# Nanobody recognition of the sporulation protein SsgA

Target, SsgA from Actinomycetota: MSVIDDVDLRLVVPGDEGVQLTATLRFEASDPFAVEATFRAGAESISWVLGRDLLADGLHGDCGEGDVRVWPTVDRGRHVVMLQLSSPDGSALLAADATGLDAFLRRTYEAVPLGFEGDHLDLDSVVAKLLT

Starting nanobody: QVQLQESGGGLVQAGGSLRLSCAASGSVEPGPTMGWYRQAPGKQREFVAISIMGLSVYAGSVKGRFTISRDNAKNTVYLQMNSLEPEDTAVYYCNVRQNDEDYWGQGTQVTVSA

Co-folded model of the target and the binder:
């Protein structure tokens, strides 16, 4: 079972209103702790694997795990969730539409409720992904 | 402190091409965000292109005509500008963003004549 949706984001850049981007969010019930975010620009894309609960917690307060920090704020009168992503290849600050992210996460929690992730985890499938 | 040096600006006729370079030196962290901005007389500085985490992102007005690229070994970012129009006339600035700080070059003039 998959939950897939697009979320509008603004890439924060200097002296500018930012650059609009879209990310495709993907949740698979067989990997219920993770959300894959694929950021697209023209023909290029990059993907990040984010904690589902981290994103959900980030709707309500400042939080972070490793290379990802998430916090809510108001940007130009709109509720957004800030994503700070860091890697050896650089860092990015993104403002995600909070309503869209919340709607996506609600669909993932309808598919696999909080606290029931163990009932859906497919260890053989997860191991196969790690070996590829 | 990061120091940025732009080069490659100049005068070109409409339809022509230029290649800008920007070398970053000093306390450059691995994998900084690098980009190009421009400012025409009487206008605000505007985004042109950015190379961020393996992704190349462009302003709509330059998409398909400009290409950003980088050489991480040299901490250098490039802007290939093709099919130039008089509206591309501006001072082009290199930007490096790292550790929540922005570093700017002094700019290079690009002038596109009709």
């Amino acid at each position: 079972m998959s939950v897939i949706d697009d979320v509008d984001l603004r890439l924060v850049v200097p002296g500018d209103e930012g650059v609009q981007l879209t990310a495709t969010l993907r949740f698979e019930a067989s990997d219920p702790f993770a959300v894959e975010a694929t950021f697209r620009a023209g023909a290029e894309s990059i993907s990040w694997v984010l904690g589902r609960d981290l994103l959900a917690d980030g709707l309500h307060g400042d939080c972070g795990e490793g290379d990802v920090r998430v916090w809510p704020t108001v940007d130009r009168g709109r509720h957004v969730v800030m994503l700070q992503l860091s890697s050896p290849d650089g860092s990015a600050l993104l403002a995600a539409d909070a309503t869209g992210l919340d709607a996506f996460l609600r669909r993932t929690y309808e598919a696999v409720p909080l606290g029931f992730e163990g009932d859906h985890l497919d260890l053989d499938s997860v191991v196969a992904k790690l070996l590829t | 402190q990061v120091q940025l040096q732009e080069s490659g600006g100049g005068l070109v006729q409409a339809g022509g091409s230029l290649r800008l370079s920007c070398a970053a030196s000093g306390s450059v962290e691995p994998g900084p965000t690098m980009g190009w901005y421009r400012q025409a007389p009487g206008k605000q500085r505007e985004f042109v292109a950015i190379s961020i985490m393996g992704l190349s992102v462009y302003a709509g007005s330059v998409k398909g005509r400009f290409t950003i690229s980088r050489d991480n070994a040299k901490n250098t970012v490039y802007l290939q500008m093709n099919s130039l129009e008089p509206e591309d006339t501006a001072v082009y600035y290199c930007n490096v963003r790292q550790n929540d700080e922005d570093y700017w070059g002094q700019g290079t003039q690009v002038t596109v004549s009709a």

The site on SsgA combines hydrophobic strand residues, including Leu11, Val19, Ile46, Trp48 and Leu85, with acidic Glu44 and the loops around Pro14 and Asp89. Both chains are numbered sequentially, without an antibody numbering scheme. Every structure and binding outcome here is computed, not measured. Each round mutates the baseline, the best design up to that point.

Round 1. N95D puts a negative charge on the binder's CDR3, where Asn95 grazes target Pro14. Predicted binding is essentially unchanged, and the baseline stays. Aspartate is just as peripheral, which may explain the indifference, although binder Phe47 loses its backbone hydrogen bond to target Asp16.

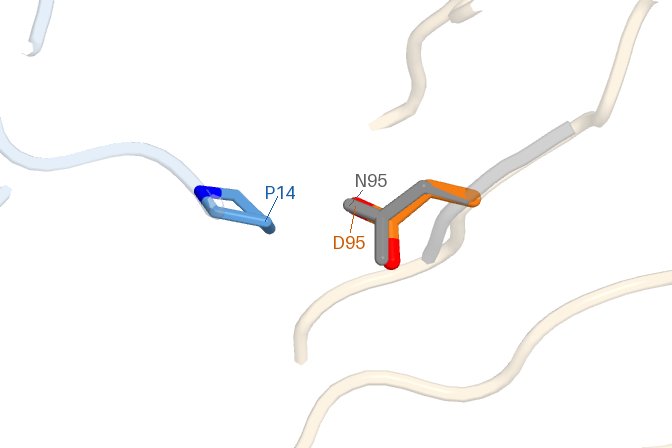
N95D beside target Pro14, with the old side chain gray, the new one orange and target residues blue. Throughout, dashed lines are the polar contacts of just the one model drawn; the description keeps to bonds found in a majority of the models.

Round 2. M53R replaces a CDR2 methionine that lies against target Trp48, Leu85, Gly90, Ser91 and Ala92. Predicted binding is greatly reduced. No reliable complex emerges, probably because this largely nonpolar pocket cannot compensate for burying a charge.

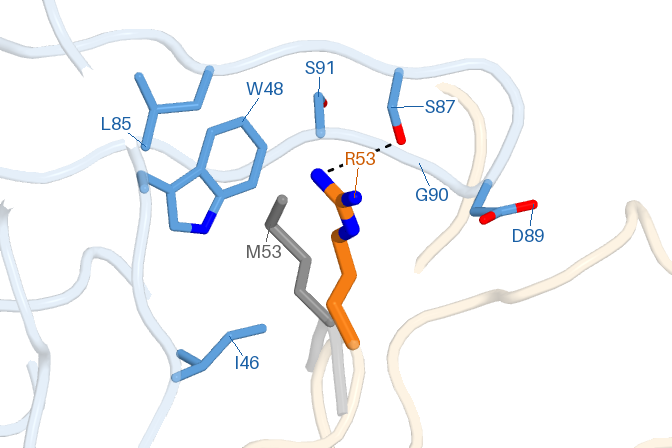
M53R among target Ile46, Trp48, Leu85 and Asp89.

Round 3. T33I and S56V remove hydroxyls from the binder: Thr33 in CDR1 hydrogen-bonds to the backbone of target Ser91, and Ser56 in CDR2 bonds to target Glu44 through side chain and backbone. The pair is predicted to impair binding severely, leaving no dependable binding mode. Lost polar contacts are a plausible cause, but either mutation could be responsible.

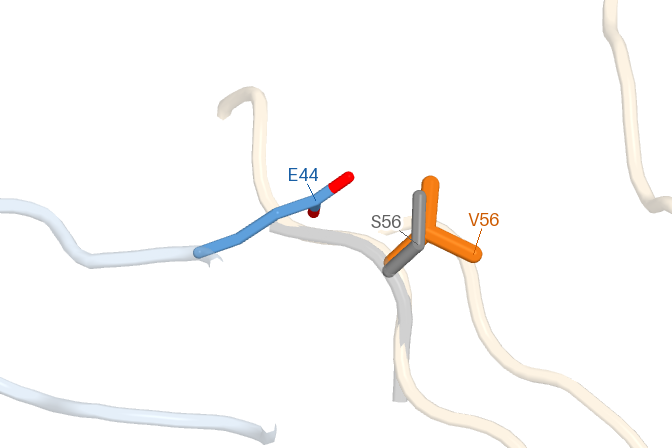
S56V next to target Glu44.

Round 4. M53Y offers an aromatic ring to the target's Trp48 and Leu85 pocket in place of methionine. The variant is predicted to bind far more weakly, and its placement is uncertain. The pocket seems to need a slender, flexible chain as well as nonpolar character.

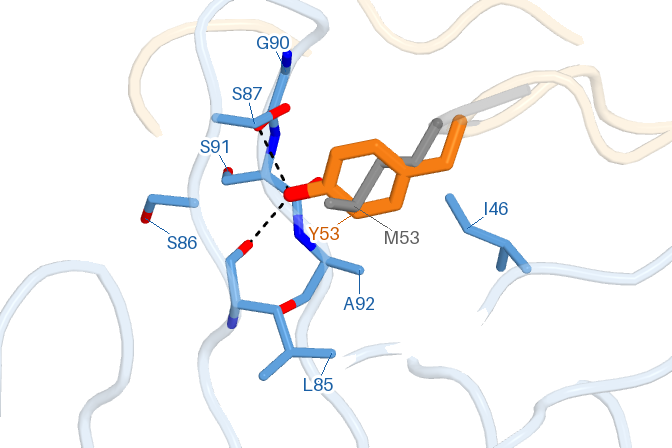
M53Y with target Ile46, Leu85 and Gly90 to Ala92.

Round 5. G54K adds a long cationic side chain to CDR2, where Gly54 only brushes target Glu44. Predicted binding is improved, and this becomes the baseline. Lys54 rests against target Asp89 and forms a salt bridge with it. That pairing apparently outweighs the loss of backbone hydrogen bonds from binder Gly31 to target Gly90 and binder Phe47 to target Asp16.

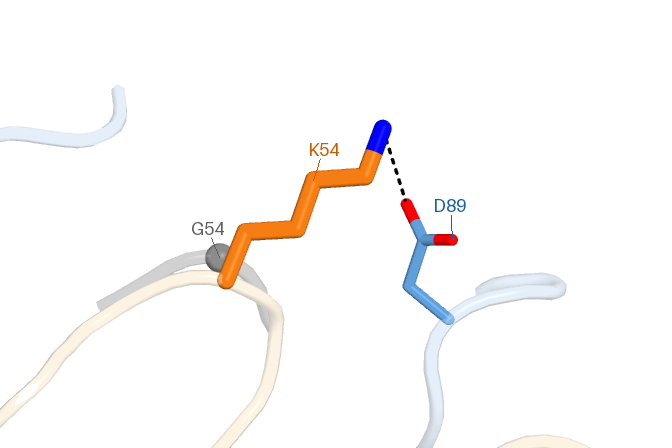
G54K and target Asp89.

Round 6. S56Q and D102Q alter the binder's Ser56, whose backbone bonds to target Glu44, and its CDR3 Asp102, which leans on target Pro14. Together they are predicted to impair binding greatly. Gln102 keeps its contact and binder Gly31 regains its bond, but Gln56 only skims target Ala41 and Glu44. The missing Glu44 bond is the likelier cause, though it is not isolated.

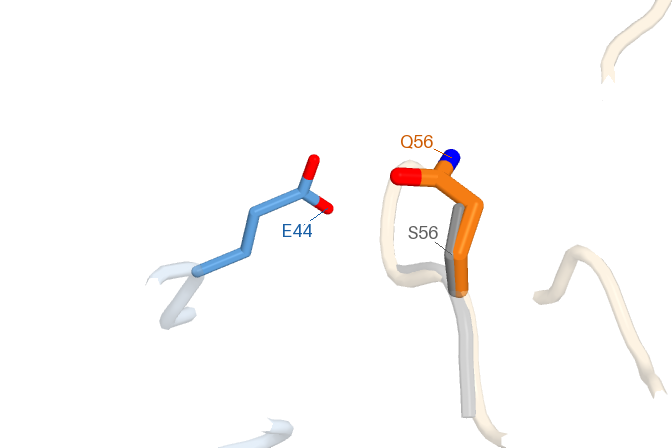
S56Q near target Glu44.

Round 7. N95V and R97I make two CDR3 residues hydrophobic, each of which barely reaches target Pro14. The design is predicted to bind more tightly, and both mutations enter the baseline. Val95 has no persistent contact, while Ile97 settles against target Val13 and Pro14, and framework Tyr37 gains a hydrogen bond to that proline's backbone. Better coverage of this nonpolar loop probably helps, though the credit belongs to the pair.

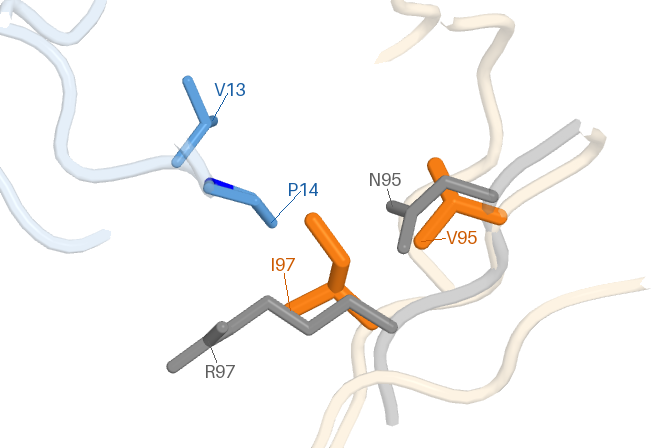
R97I and N95V with target Val13 and Pro14.

Round 8. P30N and T33F change CDR1, where Pro30 lightly touches target Pro88 and Thr33 now only grazes target Ser91. Predicted binding is sharply reduced. Asn30 stays marginal, near target Pro88 and Gly90, and Phe33 meets target Val13. These contacts do not explain the loss; added bulk or a looser loop might.

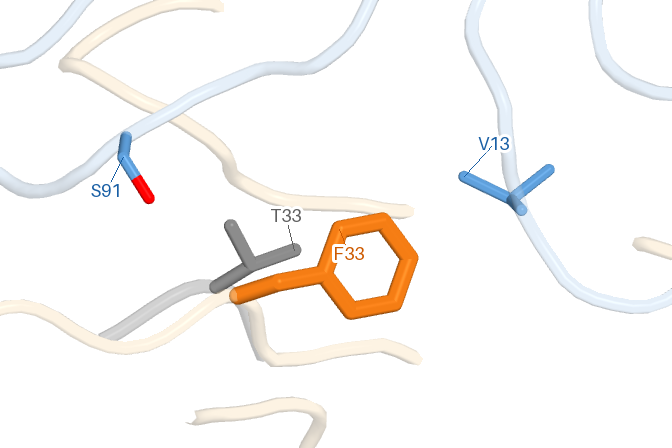
T33F with target Val13 and Ser91.

Round 9. L55R introduces a charge at a CDR2 leucine that covers target Ala41, Glu44, Ser45 and Ile46. The mutation is predicted to impair binding severely, and no convincing complex forms. Despite the nearby glutamate, this position appears to depend on close nonpolar packing.

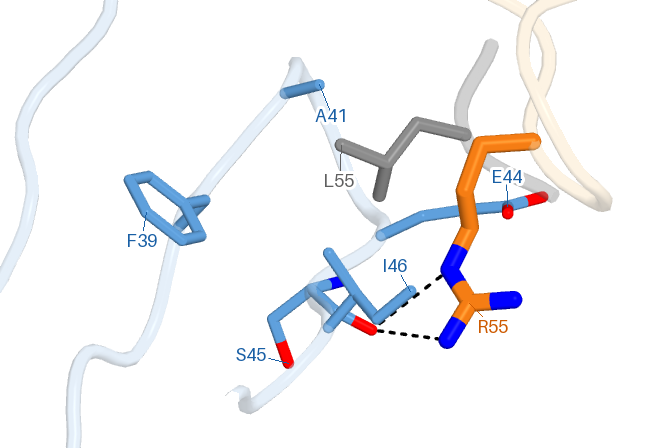
L55R among target Phe39, Ala41 and Glu44 to Ile46.

Round 10. T33D and I52L replace the binder's Thr33, in slight contact with target Ser91, and Ile52, which lies on target Leu11 and Ala92. Predicted binding is improved, and the baseline takes both. Asp33 presses against Ser91 and hydrogen-bonds to its backbone, while Leu52 retains only Leu11. Binder Gly31 recovers its bond to target Gly90, and binder Met53 gains packing on target Ile46 and Leu85. The pair seems to seat both loops more snugly.

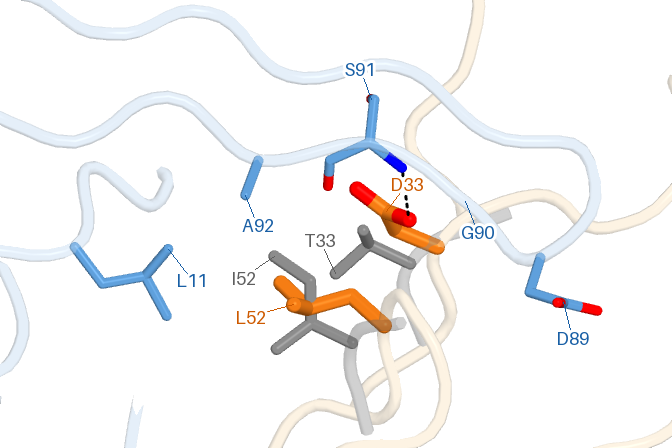
I52L and T33D with target Leu11 and Asp89 to Ala92.

Round 11. D33A removes the binder carboxylate that bonds to the backbone of target Ser91. This variant is predicted to bind much more weakly. Ala33 makes no lasting contact, and the recent gains at binder Gly31 and Met53 disappear, although binder Leu52 reaches target Ala92. The single change suggests that Asp33 holds its neighbors in position.

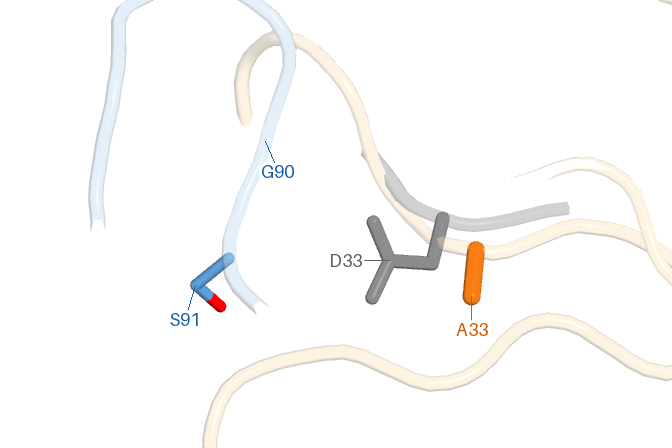
D33A beside target Gly90 and Ser91.

Round 12. D33P and I50L replace the same Ser91-bonded aspartate and a CDR2 isoleucine resting on target Val13. Predicted binding is markedly reduced. Pro33 scarcely meets Ser91, and Leu50 only brushes target Leu11 and Val13. Binder Gly31 and Met53 lose their backbone bonds to target Gly90 and Asp89. Small packing gains elsewhere apparently cannot compensate, and both mutations may contribute.

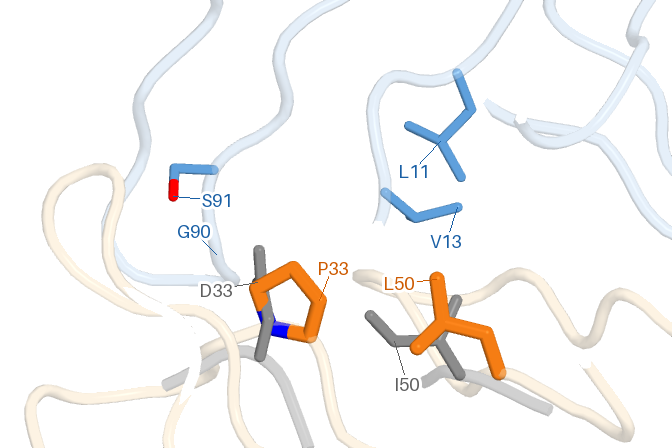
D33P and I50L with target Leu11, Val13, Gly90 and Ser91.

Round 13. L55Y enlarges the binder leucine that sits on target Ala41 and Glu44 to Ile46. The design is predicted to bind far more weakly and has no well-defined orientation on SsgA. The ring is probably too large for the space.

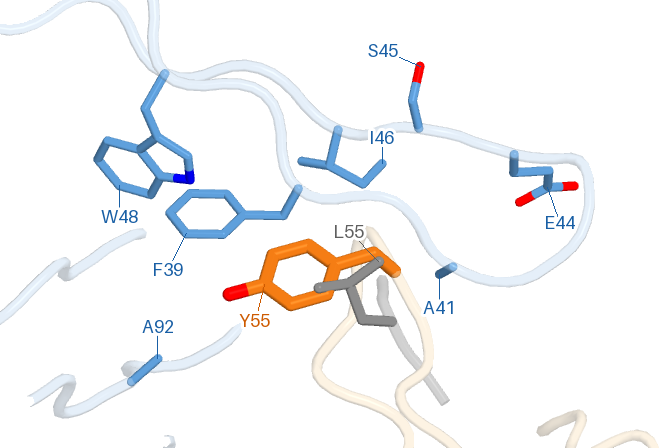
L55Y among target Phe39, Ala41, Ile46 and Trp48.

Round 14. L55N sets a polar residue of roughly leucine's size against the same target patch. Predicted binding is greatly reduced, again without a trustworthy complex. Taken with arginine and tyrosine, this suggests that both size and hydrophobicity matter here.

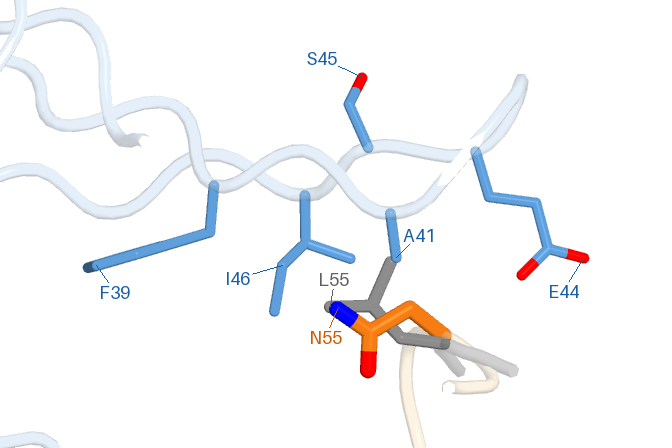
L55N, laid onto the baseline's pose, with target Phe39, Ala41 and Glu44 to Ile46.

Round 15. G31R and S56D charge two binder residues whose backbones bond to target Gly90 and Glu44, respectively. The combination is predicted to impair binding strongly. Arg31 trades the Gly90 bond for packing on target Pro88 and Asp89 and a salt bridge to the latter. Asp56 keeps its backbone bond but brings negative charge close to Glu44. That repulsion, the lost bond or both may outweigh the new ion pair.

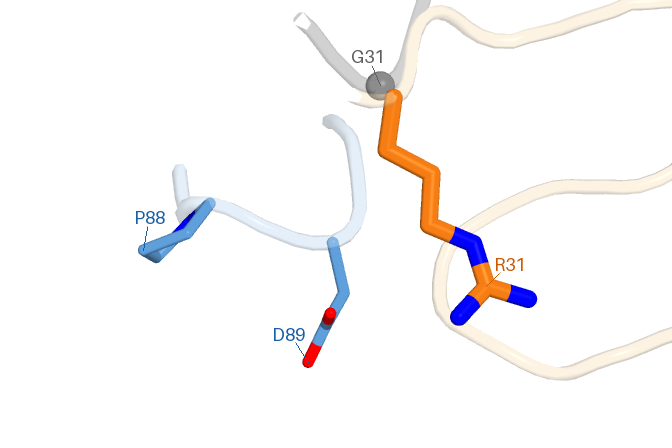
G31R with target Pro88 and Asp89.

Round 16. D33H and M53Y put rings in place of the binder's Ser91-bonded aspartate and its pocket-filling methionine. Predicted binding is much reduced. His33 still bonds to target Ser91, and Tyr53 hydrogen-bonds to the backbones of target Leu85, Gly90 and Ala92. However, binder Gly31 loses its bond, and binder Lys54 and Val57 lose packing on target Asp89 and Leu11. As round 4 suggests, tyrosine may fit poorly, whatever bonds it makes.

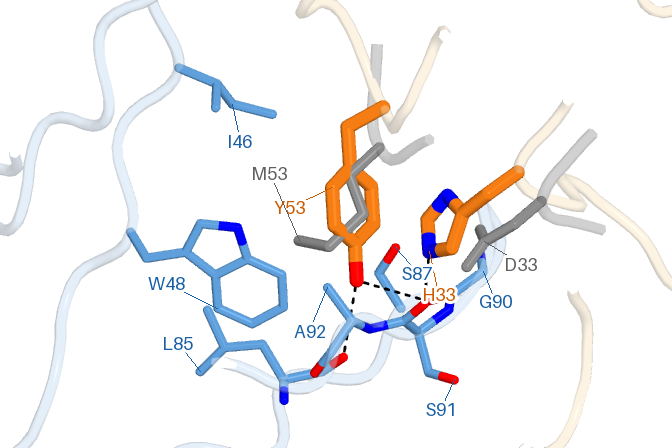
M53Y and D33H with target Ile46, Trp48, Leu85 and Ser91.

Round 17. L52F and D100E enlarge the binder's Leu52, which lies on target Leu11, and its CDR3 Asp100, which just reaches target Gln84. The variant is predicted to bind more weakly. Phe52 adds contact with target Ala92, Glu100 hydrogen-bonds to Gln84, and binder Leu55 reaches target Phe39, while binder Val57 leaves Leu11. The contacts offer no clear explanation, though the ring may crowd its neighbors.

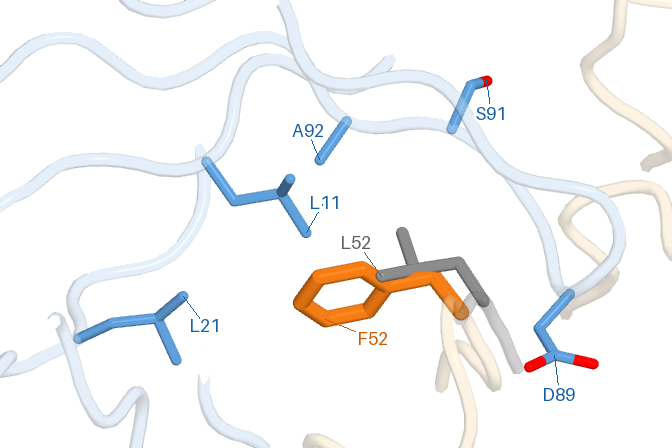
L52F with target Leu11, Leu21 and Ala92.

Round 18. L52N and M53Y change adjacent binder residues, one on target Leu11 and the other in the target's Trp48 pocket. They are predicted to impair binding severely, and no credible complex results. Tyrosine alone did as much in round 4, so the cost of a polar residue at 52 remains unknown.

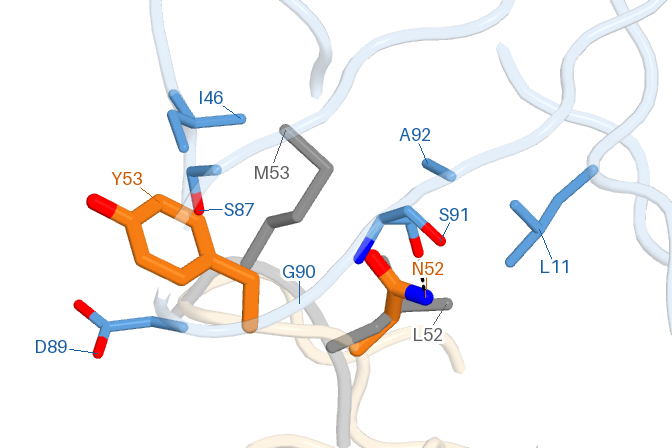
M53Y and L52N with target Leu11, Ile46 and Asp89 to Ala92.

The best design overall comes from round 10 and carries T33D, I52L, G54K, N95V and R97I. It has a confidently modelled interface and is predicted to bind far more tightly than the starting nanobody.

Final nanobody: QVQLQESGGGLVQAGGSLRLSCAASGSVEPGPDMGWYRQAPGKQREFVAISLMKLSVYAGSVKGRFTISRDNAKNTVYLQMNSLEPEDTAVYYCVVIQNDEDYWGQGTQVTVSA

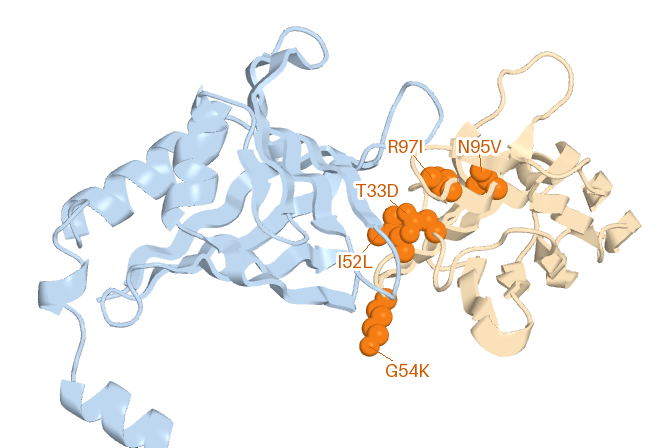
The whole final complex, with SsgA pale blue, the nanobody pale orange and the mutated side chains as orange spheres.

The predictions favor an interface centered on the binder's CDR2: flexible, nonpolar methionine at 53 for the target's Trp48 pocket, lysine at 54 for target Asp89, and leucine at 55 against target Ala41 and Ile46. In CDR1, they favor aspartate at 33, bonded to the target's Ser91 backbone. Less certainly, since these positions change only in pairs, they favor glycine at 31, serine at 56, and aliphatic residues at 50, 52 and 97 over target Leu11, Val13 and Pro14. Binder Tyr37, Asp102 and Trp104 also surround that proline. They argue against arginine or tyrosine at 53 and 55, asparagine at 55, alanine at 33, and probably an acid beside target Glu44. An added hydrogen bond or salt bridge does not ensure better predicted binding, particularly when existing contacts give way.